Fitting a minibinder to a PadR family regulator

The site on this PadR family transcriptional regulator, from Alphaproteobacteria, poses a mixed chemical problem. Its helices and strands expose aromatic rings alongside small residues, while a neighbouring loop carries positively charged arginines. A binder has to cover the rings, accommodate the charges and fit the contours between them.

The target sequence: MKRPVRITHSLVSLLDALSGAPAQWWHGYDLSKETGLKAGTLYPLLSRLESMGLLEARWSAPQANGRPPRHLYRLTSDGRVFVRDLIATSGAVRAT

The starting binder, a helical minibinder of 86 residues: SEEELEREIASIMEIVEEIAREIASLTGSREEAFELFNKNREKIIKELARRYKARNGKSADEEVVRKYLANGFSDDIEDYFPEDNQ

Co-folded model of the target and the binder:
């Protein structure tokens, strides 16, 4: 059986941003700016959500000026359900 | 374990930020920073791994290093050379 997910303020902030525009593919940079989370907090959380099947990632296409490809992130269908259920229990969203 | 992976990622991203700052200080533009990174990617991976081991006492997973270096470098360069949204 899987362990319950620990719900922190940082995780709630990230999920809130993602669920606010669920059709959007996000760069990590955009999520960092939207949530105020630094890369050292943001990317571990993205990895956790991805490993849980709540987030999907894909590589961006190569860009002009030789920019290295970057991951783009979006909630999966399971991720959208997870956020909705989290809100329905209300305490988790307001756990601060 | 998942907690160990998350701590590994956090430490990698700190080092990536340091390396991005160093590369940004050596270049005058986003394009130059990306070119330097692309030409030296393997050397940068080795340097990241060396710094990681020095501060953590164990080697990072190379696959994790490669994954997060690519993501983090581009993001950090955006902070040093913001794009003009035209």
């Amino acid at each position: 059986m899987k362990r319950p997910v620990r719900i922190t303020h940082s995780l709630v902030s990230l999920l809130d941003a993602l669920s606010g525009a669920p059709a959007q593919w996000w760069h990590g940079y955009d999520l960092s700016k939207e949530t105020g989370l630094k890369a050292g907090t943001l990317y571990p959380l993205l990895s956790r959500l991805e490993s849980m099947g709540l987030l999907e990632a894909r590589w961006s296409a190569p860009q002009a000026n030789g920019r290295p490809p970057r991951h783009l992130y979006r909630l999966t269908s399971d991720g959208r359900v997870f956020v909705r259920d989290l809100i329905a229990t209300s305490g988790a969203v307001r756990a601060t | 374990s998942e907690e160990e992976l998350e701590r590994e990622i956090a430490s990698i991203m700190e080092i990536v930020e340091e390396i991005a700052r160093e590369i940004a200080s050596l270049t005058g533009s986003r394009e130059e920073a990306f070119e330097l990174f692309n030409k030296n990617r393997e050397k940068i991976i080795k340097e990241l791994a060396r710094r990681y081991k020095a501060r953590n006492g164990k080697s990072a997973d190379e696959e994790v290093v490669r994954k997060y270096l690519a993501n983090g470098f581009s993001d950090d360069i955006e902070d040093y050379f913001p794009e003009d949204n035209q």

All structures and binding effects here are inferred by computation, not observed in experiments. Each variant makes one replacement in the current lead, the best design so far, and is compared with it. The starting binder is the first lead.

Problem: Is the A70I variant a stronger binder?

Solution: No, it is predicted to bind about as well. In the binder's third helix, A70 only grazes the target's W59 and P69, while isoleucine packs against both. Neighbouring binder residue N71 gains contacts but loses its packing on target Y43, so the changes may cancel. Alanine stays.

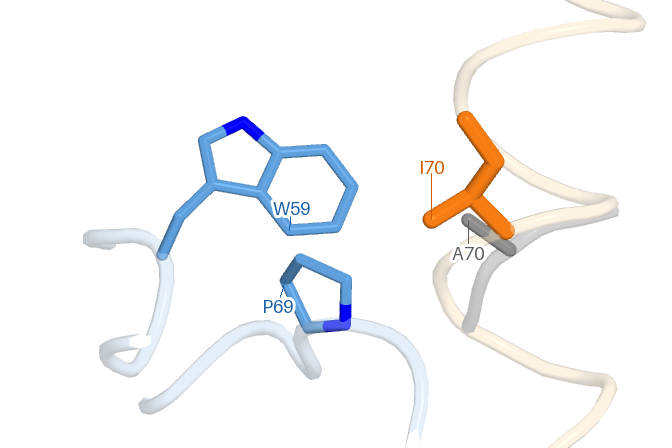
A70I beside target W59 and P69, with the old side chain gray, the new one orange and target residues blue. The close-ups each come from a single predicted structure, whose polar contacts are dashed; the text goes by what most predictions agree on, which may be fewer bonds.

Problem: Predict the outcome of D79Y on complex formation with the target.

Solution: Complex formation is predicted to be essentially unaffected. D79, in the third helix, hydrogen bonds to the target's Y29, whereas tyrosine only brushes that ring. The hydrogen bond appears dispensable, and the current lead is unchanged.

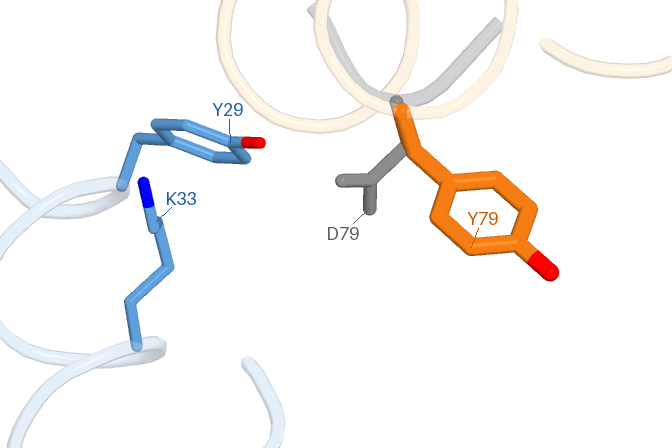
D79Y beside target Y29 and K33.

Problem: Say we engineered E6R into the binder. Gain, loss, or no real change in binding?

Solution: A large predicted loss. E6, in the first helix, lies against the target's P44 and R48 and forms a salt bridge with R48. With arginine there, no reliable bound arrangement emerges. The likely cause is that an attraction has become a repulsion between positive charges. Glutamate stays.

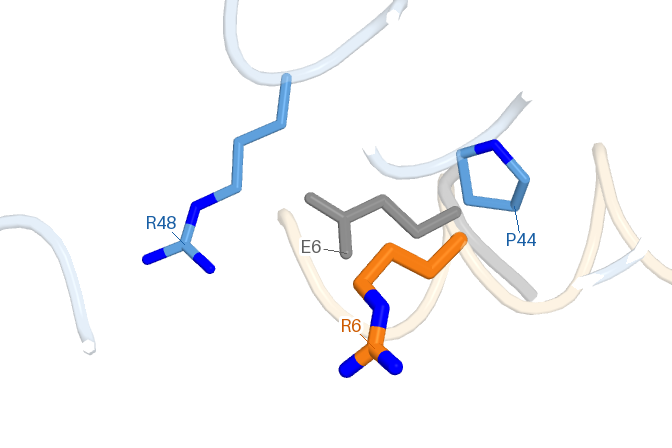
E6R beside target P44 and R48.

Problem: Rate E31L as positive, negative, or null for affinity.

Solution: Null, by prediction. E31, in the second helix, has no lasting contact with the target, and leucine only just reaches target N65. A hydrophobic side chain probably gains little with so little to bury itself against. The replacement is not kept.

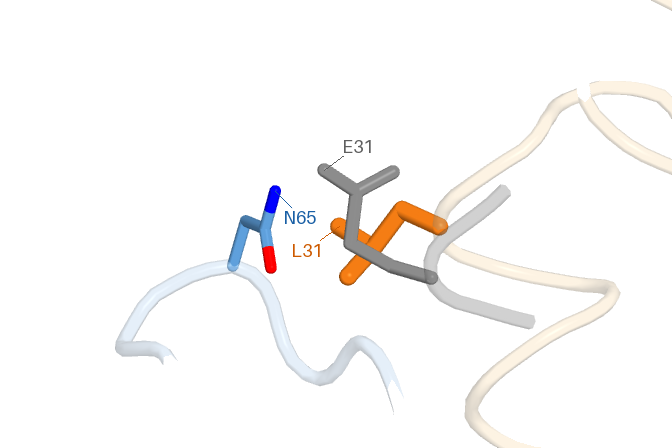
E31L beside target N65.

Problem: Is the R30Y variant worth pursuing for binding?

Solution: No, it is predicted to bind worse. R30, in the second helix, sits near the target's R67, a like charge. Tyrosine removes that pairing and packs on target R67 and P68. However, binder F37 loses its contact with P68, and binder N38 its hydrogen bond to the backbone of target G66. The ring may disturb how the helix meets this loop, and R30 stays.

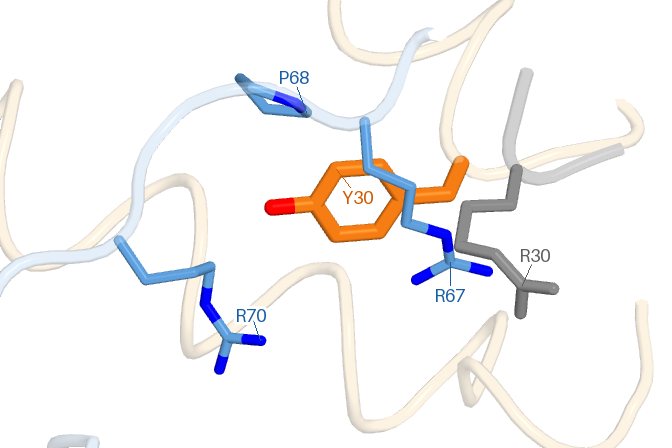
R30Y beside target R67, P68 and R70.

Problem: Is the N71I variant a stronger binder?

Solution: Yes, it is predicted to be stronger. N71, in the third helix, rests on the target's Y43 and H71 and hydrogen bonds to the H71 backbone. Isoleucine gives up that bond, keeps both packing contacts and adds target W59. A branched hydrocarbon plausibly suits this aromatic cluster better than a polar amide does, even though binder K67 loses its salt bridge to target E50 and the second helix loses some loop contacts. N71I joins the current lead.

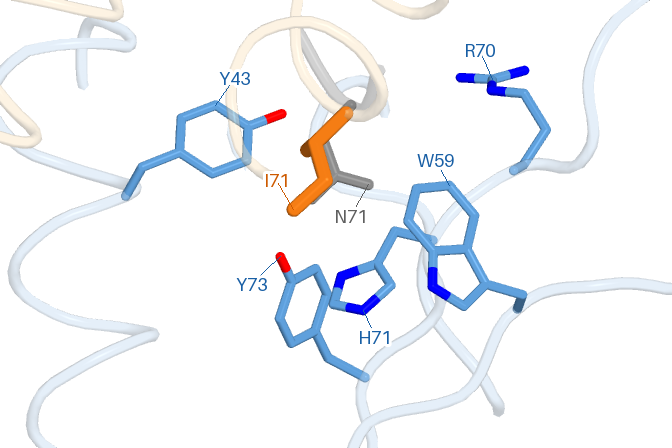
N71I among target Y43, W59, R70, H71 and Y73.

Problem: Predict the outcome of Y68T on complex formation with the target.

Solution: Complex formation is predicted to be strongly disfavoured. Y68, in the third helix, packs against the target's Y43, while the much shorter threonine makes no sustained contact. Binder D75 and E78 also lose salt bridges to target R70 and R67, respectively. The tyrosine ring probably both covers Y43 and helps seat the helix, and it is retained.

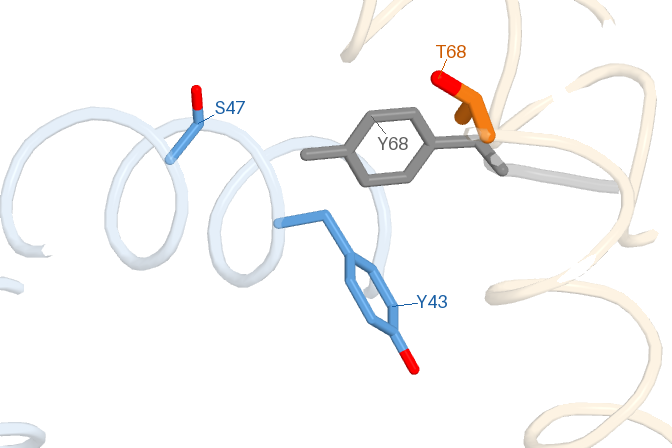
Y68T beside target Y43 and S47.

Problem: Say we engineered S74G into the binder. Gain, loss, or no real change in binding?

Solution: A predicted gain. S74, in the third helix, lightly touches the target's P68 and R70, and glycine grazes only R70. Elsewhere, binder E17 now packs on target A39 and binder D75 on target G28, although binder E78 loses its salt bridge to target R67. Glycine usually costs helix stability, but here removing the side chain may let the surfaces settle together. The current lead now carries N71I and S74G.

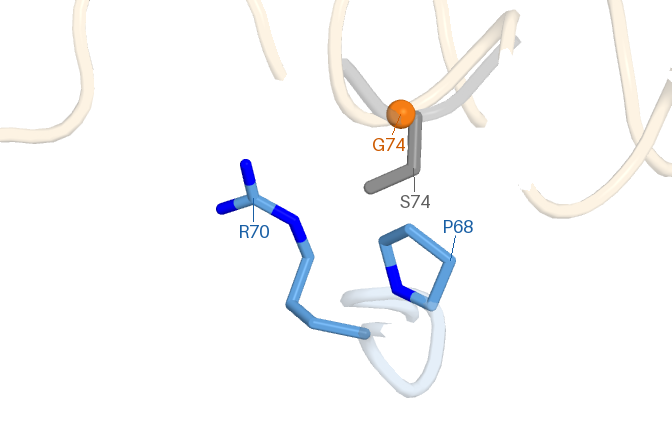
S74G beside target P68 and R70.

Problem: Rate I9Y as positive, negative, or null for affinity.

Solution: Strongly negative, by prediction. I9, in the first helix, nestles against the target's Y43 and P44. The tyrosine variant yields no dependable model of the complex, so its contacts cannot be read. A long, rigid ring is probably too much for a space that isoleucine fits. I9 stays.

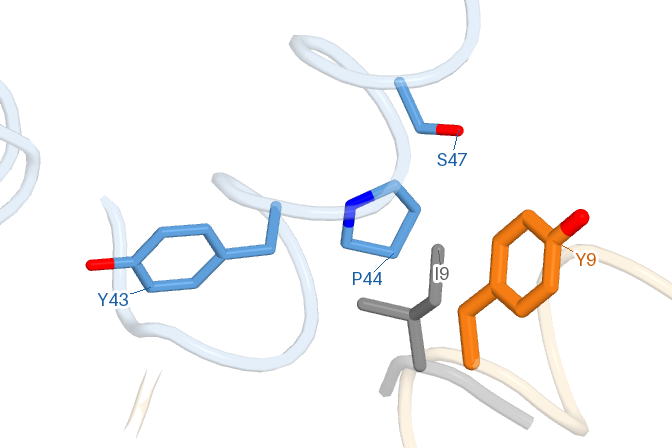
I9Y beside target Y43, P44 and S47.

Problem: Is the G74D variant worth pursuing for binding?

Solution: No, it is expected to bind worse. Where glycine hardly meets the target's R70, aspartate forms salt bridges with target R67 and R70 and a hydrogen bond to target H27. Yet binder D75 loses its own bridge to R70, and the E17 and D75 packing that arrived with glycine disappears. Since glycine also outperforms serine, free space seems to matter more here than added polar contacts. G74 stays.

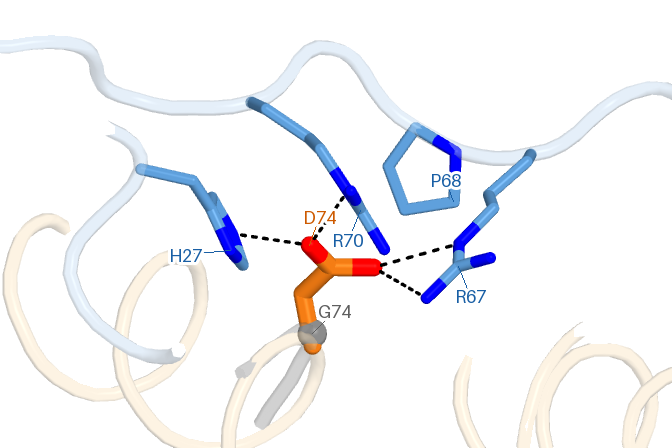
G74D among target H27, R67, P68 and R70.

Problem: Is the A70Y variant a stronger binder?

Solution: No, it is predicted to be weaker. In the current lead, A70 already packs on the target's W59. Tyrosine keeps that contact and extends to target P68 and P69, while binder E17 loses touch with target A39 and contacts around target R67 reshuffle. Isoleucine was tolerated here, so the larger ring may be nudging the binder out of position. It is not adopted.

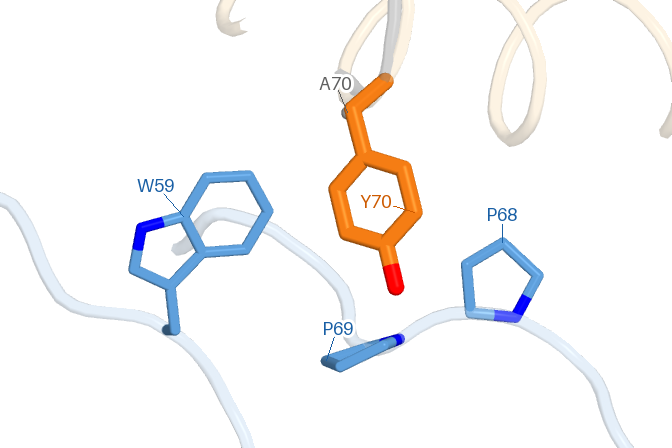
A70Y beside target W59, P68 and P69.

Problem: Predict the outcome of R30V on complex formation with the target.

Solution: Complex formation is predicted to be about the same. Binder R30 now lies near the target's R70, and valine removes this like-charge pairing without making a stable contact of its own. Binder E78 gains a salt bridge to target R67 as binder E83 loses one. Neither valine nor tyrosine helps, suggesting that the repulsion costs little. R30 remains.

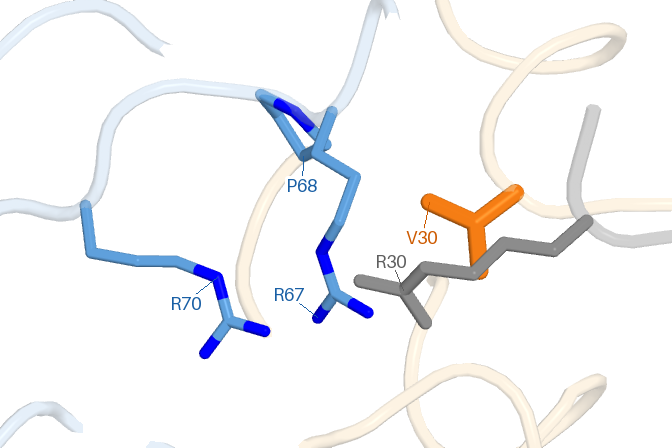
R30V beside target R67, P68 and R70.

Problem: Say we engineered E2T into the binder. Gain, loss, or no real change in binding?

Solution: No real change is predicted. E2, in the loop at the binder's N terminus, hydrogen bonds to target S51 in the starting design but only skims it in the current lead. Threonine makes no consistent contact. This edge position seems to contribute little, and E2 is left in place.

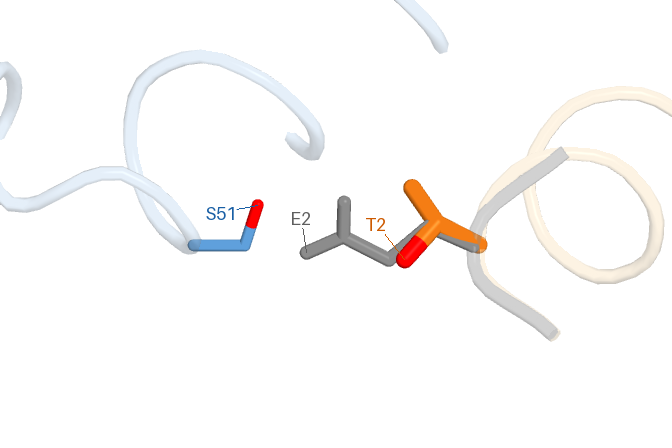
E2T beside target S51.

Problem: Rate E78K as positive, negative, or null for affinity.

Solution: Negative, by prediction. E78, in the third helix, packs on the target's Y29 and forms a salt bridge with target R70. Lysine preserves the packing but brings a positive charge close to target R67 and R70, and binder D75 also loses its bridge to R70. Charge is the likely explanation, and glutamate stays.

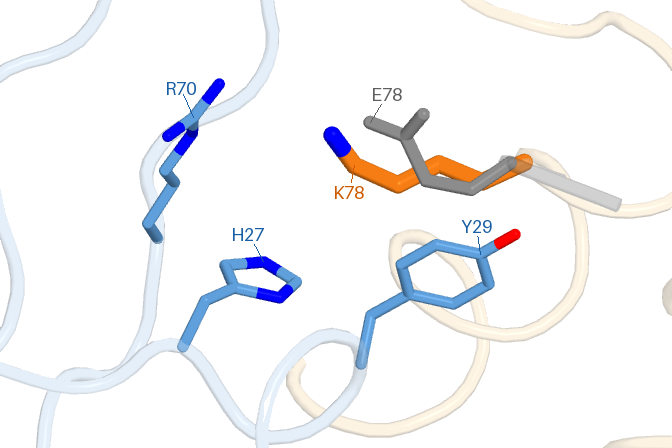
E78K beside target H27, Y29 and R70.

Problem: Is the D79W variant worth pursuing for binding?

Solution: Not for binding, which is predicted to be about the same. In the current lead, D79 has a hydrogen bond to the target's Y29 and a salt bridge to target K33. Tryptophan trades these for packing against the same residues. With tyrosine also neutral, the position appears permissive. D79 is retained.

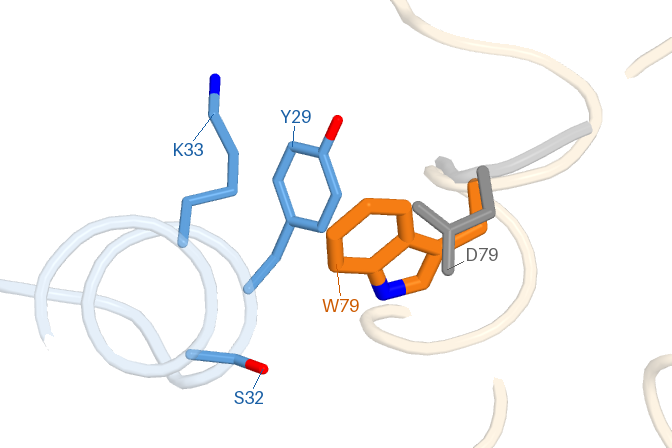
D79W beside target Y29, S32 and K33.

Problem: Is the A70L variant a stronger binder?

Solution: No, it is predicted to bind about as well. Leucine packs on the target's W59, just as binder A70 does. The second helix gains contacts with the target loop, while binder D79 loses its hydrogen bond to target Y29. As with isoleucine, extra aliphatic bulk seems to be accommodated without reward, so alanine stays.

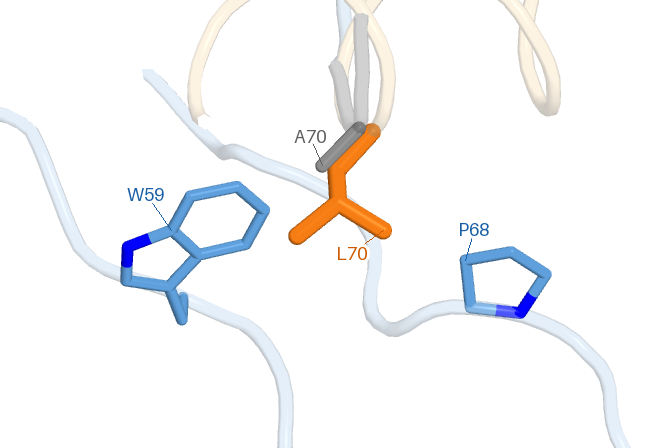
A70L beside target W59 and P68.

Problem: Predict the outcome of A10S on complex formation with the target.

Solution: Complex formation is predicted to be essentially unchanged. A10, in the first helix, sits against the target's G40. Serine keeps this contact and adds a hydrogen bond to the G40 backbone, which may only repay the cost of taking its hydroxyl out of water. The current lead keeps A10.

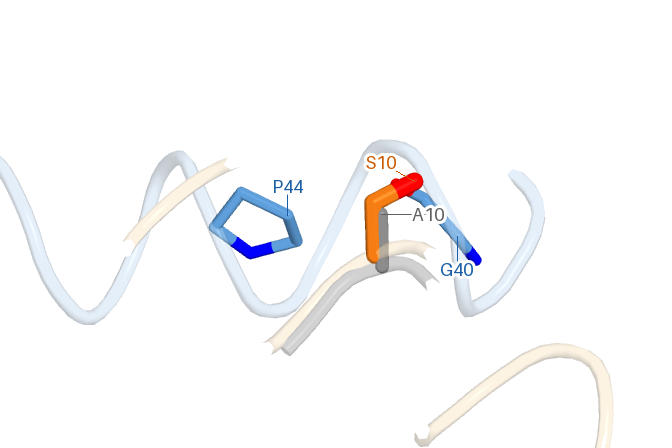
A10S beside target G40 and P44.

Problem: Say we engineered E17A into the binder. Gain, loss, or no real change in binding?

Solution: A predicted loss. E17, in the first helix, packs on the target's A39, and alanine no longer holds that contact, though the second helix gains some with the target loop. Side-chain reach may matter, but R30V also loses the A39 contact with no clear penalty, so contacts alone do not explain the result. E17 stays.

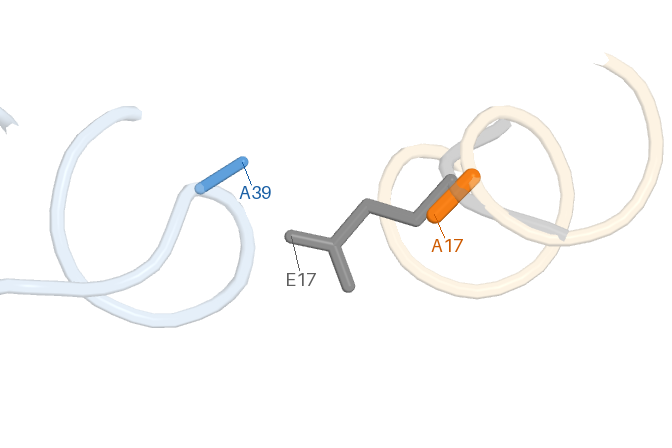
E17A beside target A39.

The best design overall is the starting binder with N71I and S74G. It is predicted to bind better than the start, and its interface is modelled with confidence.

The final sequence: SEEELEREIASIMEIVEEIAREIASLTGSREEAFELFNKNREKIIKELARRYKARNGKSADEEVVRKYLAIGFGDDIEDYFPEDNQ

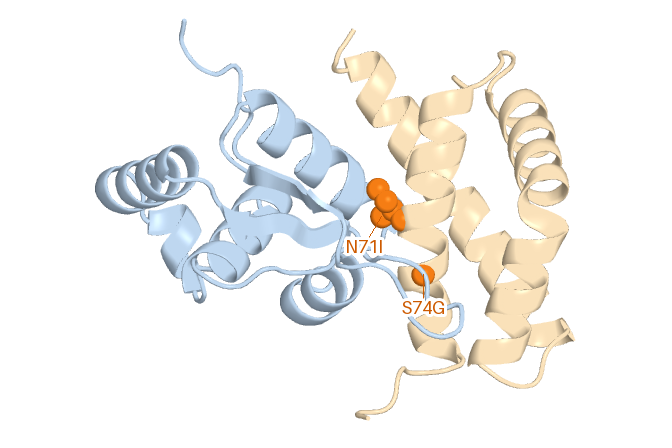
The whole final complex, with the target pale blue, the binder pale orange and side chains that differ from the start shown as orange spheres.

The predictions favour a binder that surrounds the target's Y43 with well-fitted packing. That means isoleucine at binder position 9, tyrosine at 68 and isoleucine at 71, where it also reaches target W59 and H71. Binder M13 and D75 contact Y43 too, though neither was varied. Around this core, the predictions favour acidic side chains at binder positions 6 and 78, facing target R48 and R70, along with glycine at 74 and the original glutamate at 17.

Binder positions 2, 10, 31 and 79 tolerate the replacements tried, and position 70 accepts alanine, isoleucine or leucine. The changes to avoid, by these predictions, are positive charge at 6 or 78, tyrosine at 9, 30 or 70, shortening Y68 or E17, and serine or aspartate in place of G74. Added contacts alone are a poor guide on this target, because a side chain that gains its own can cost its neighbours theirs.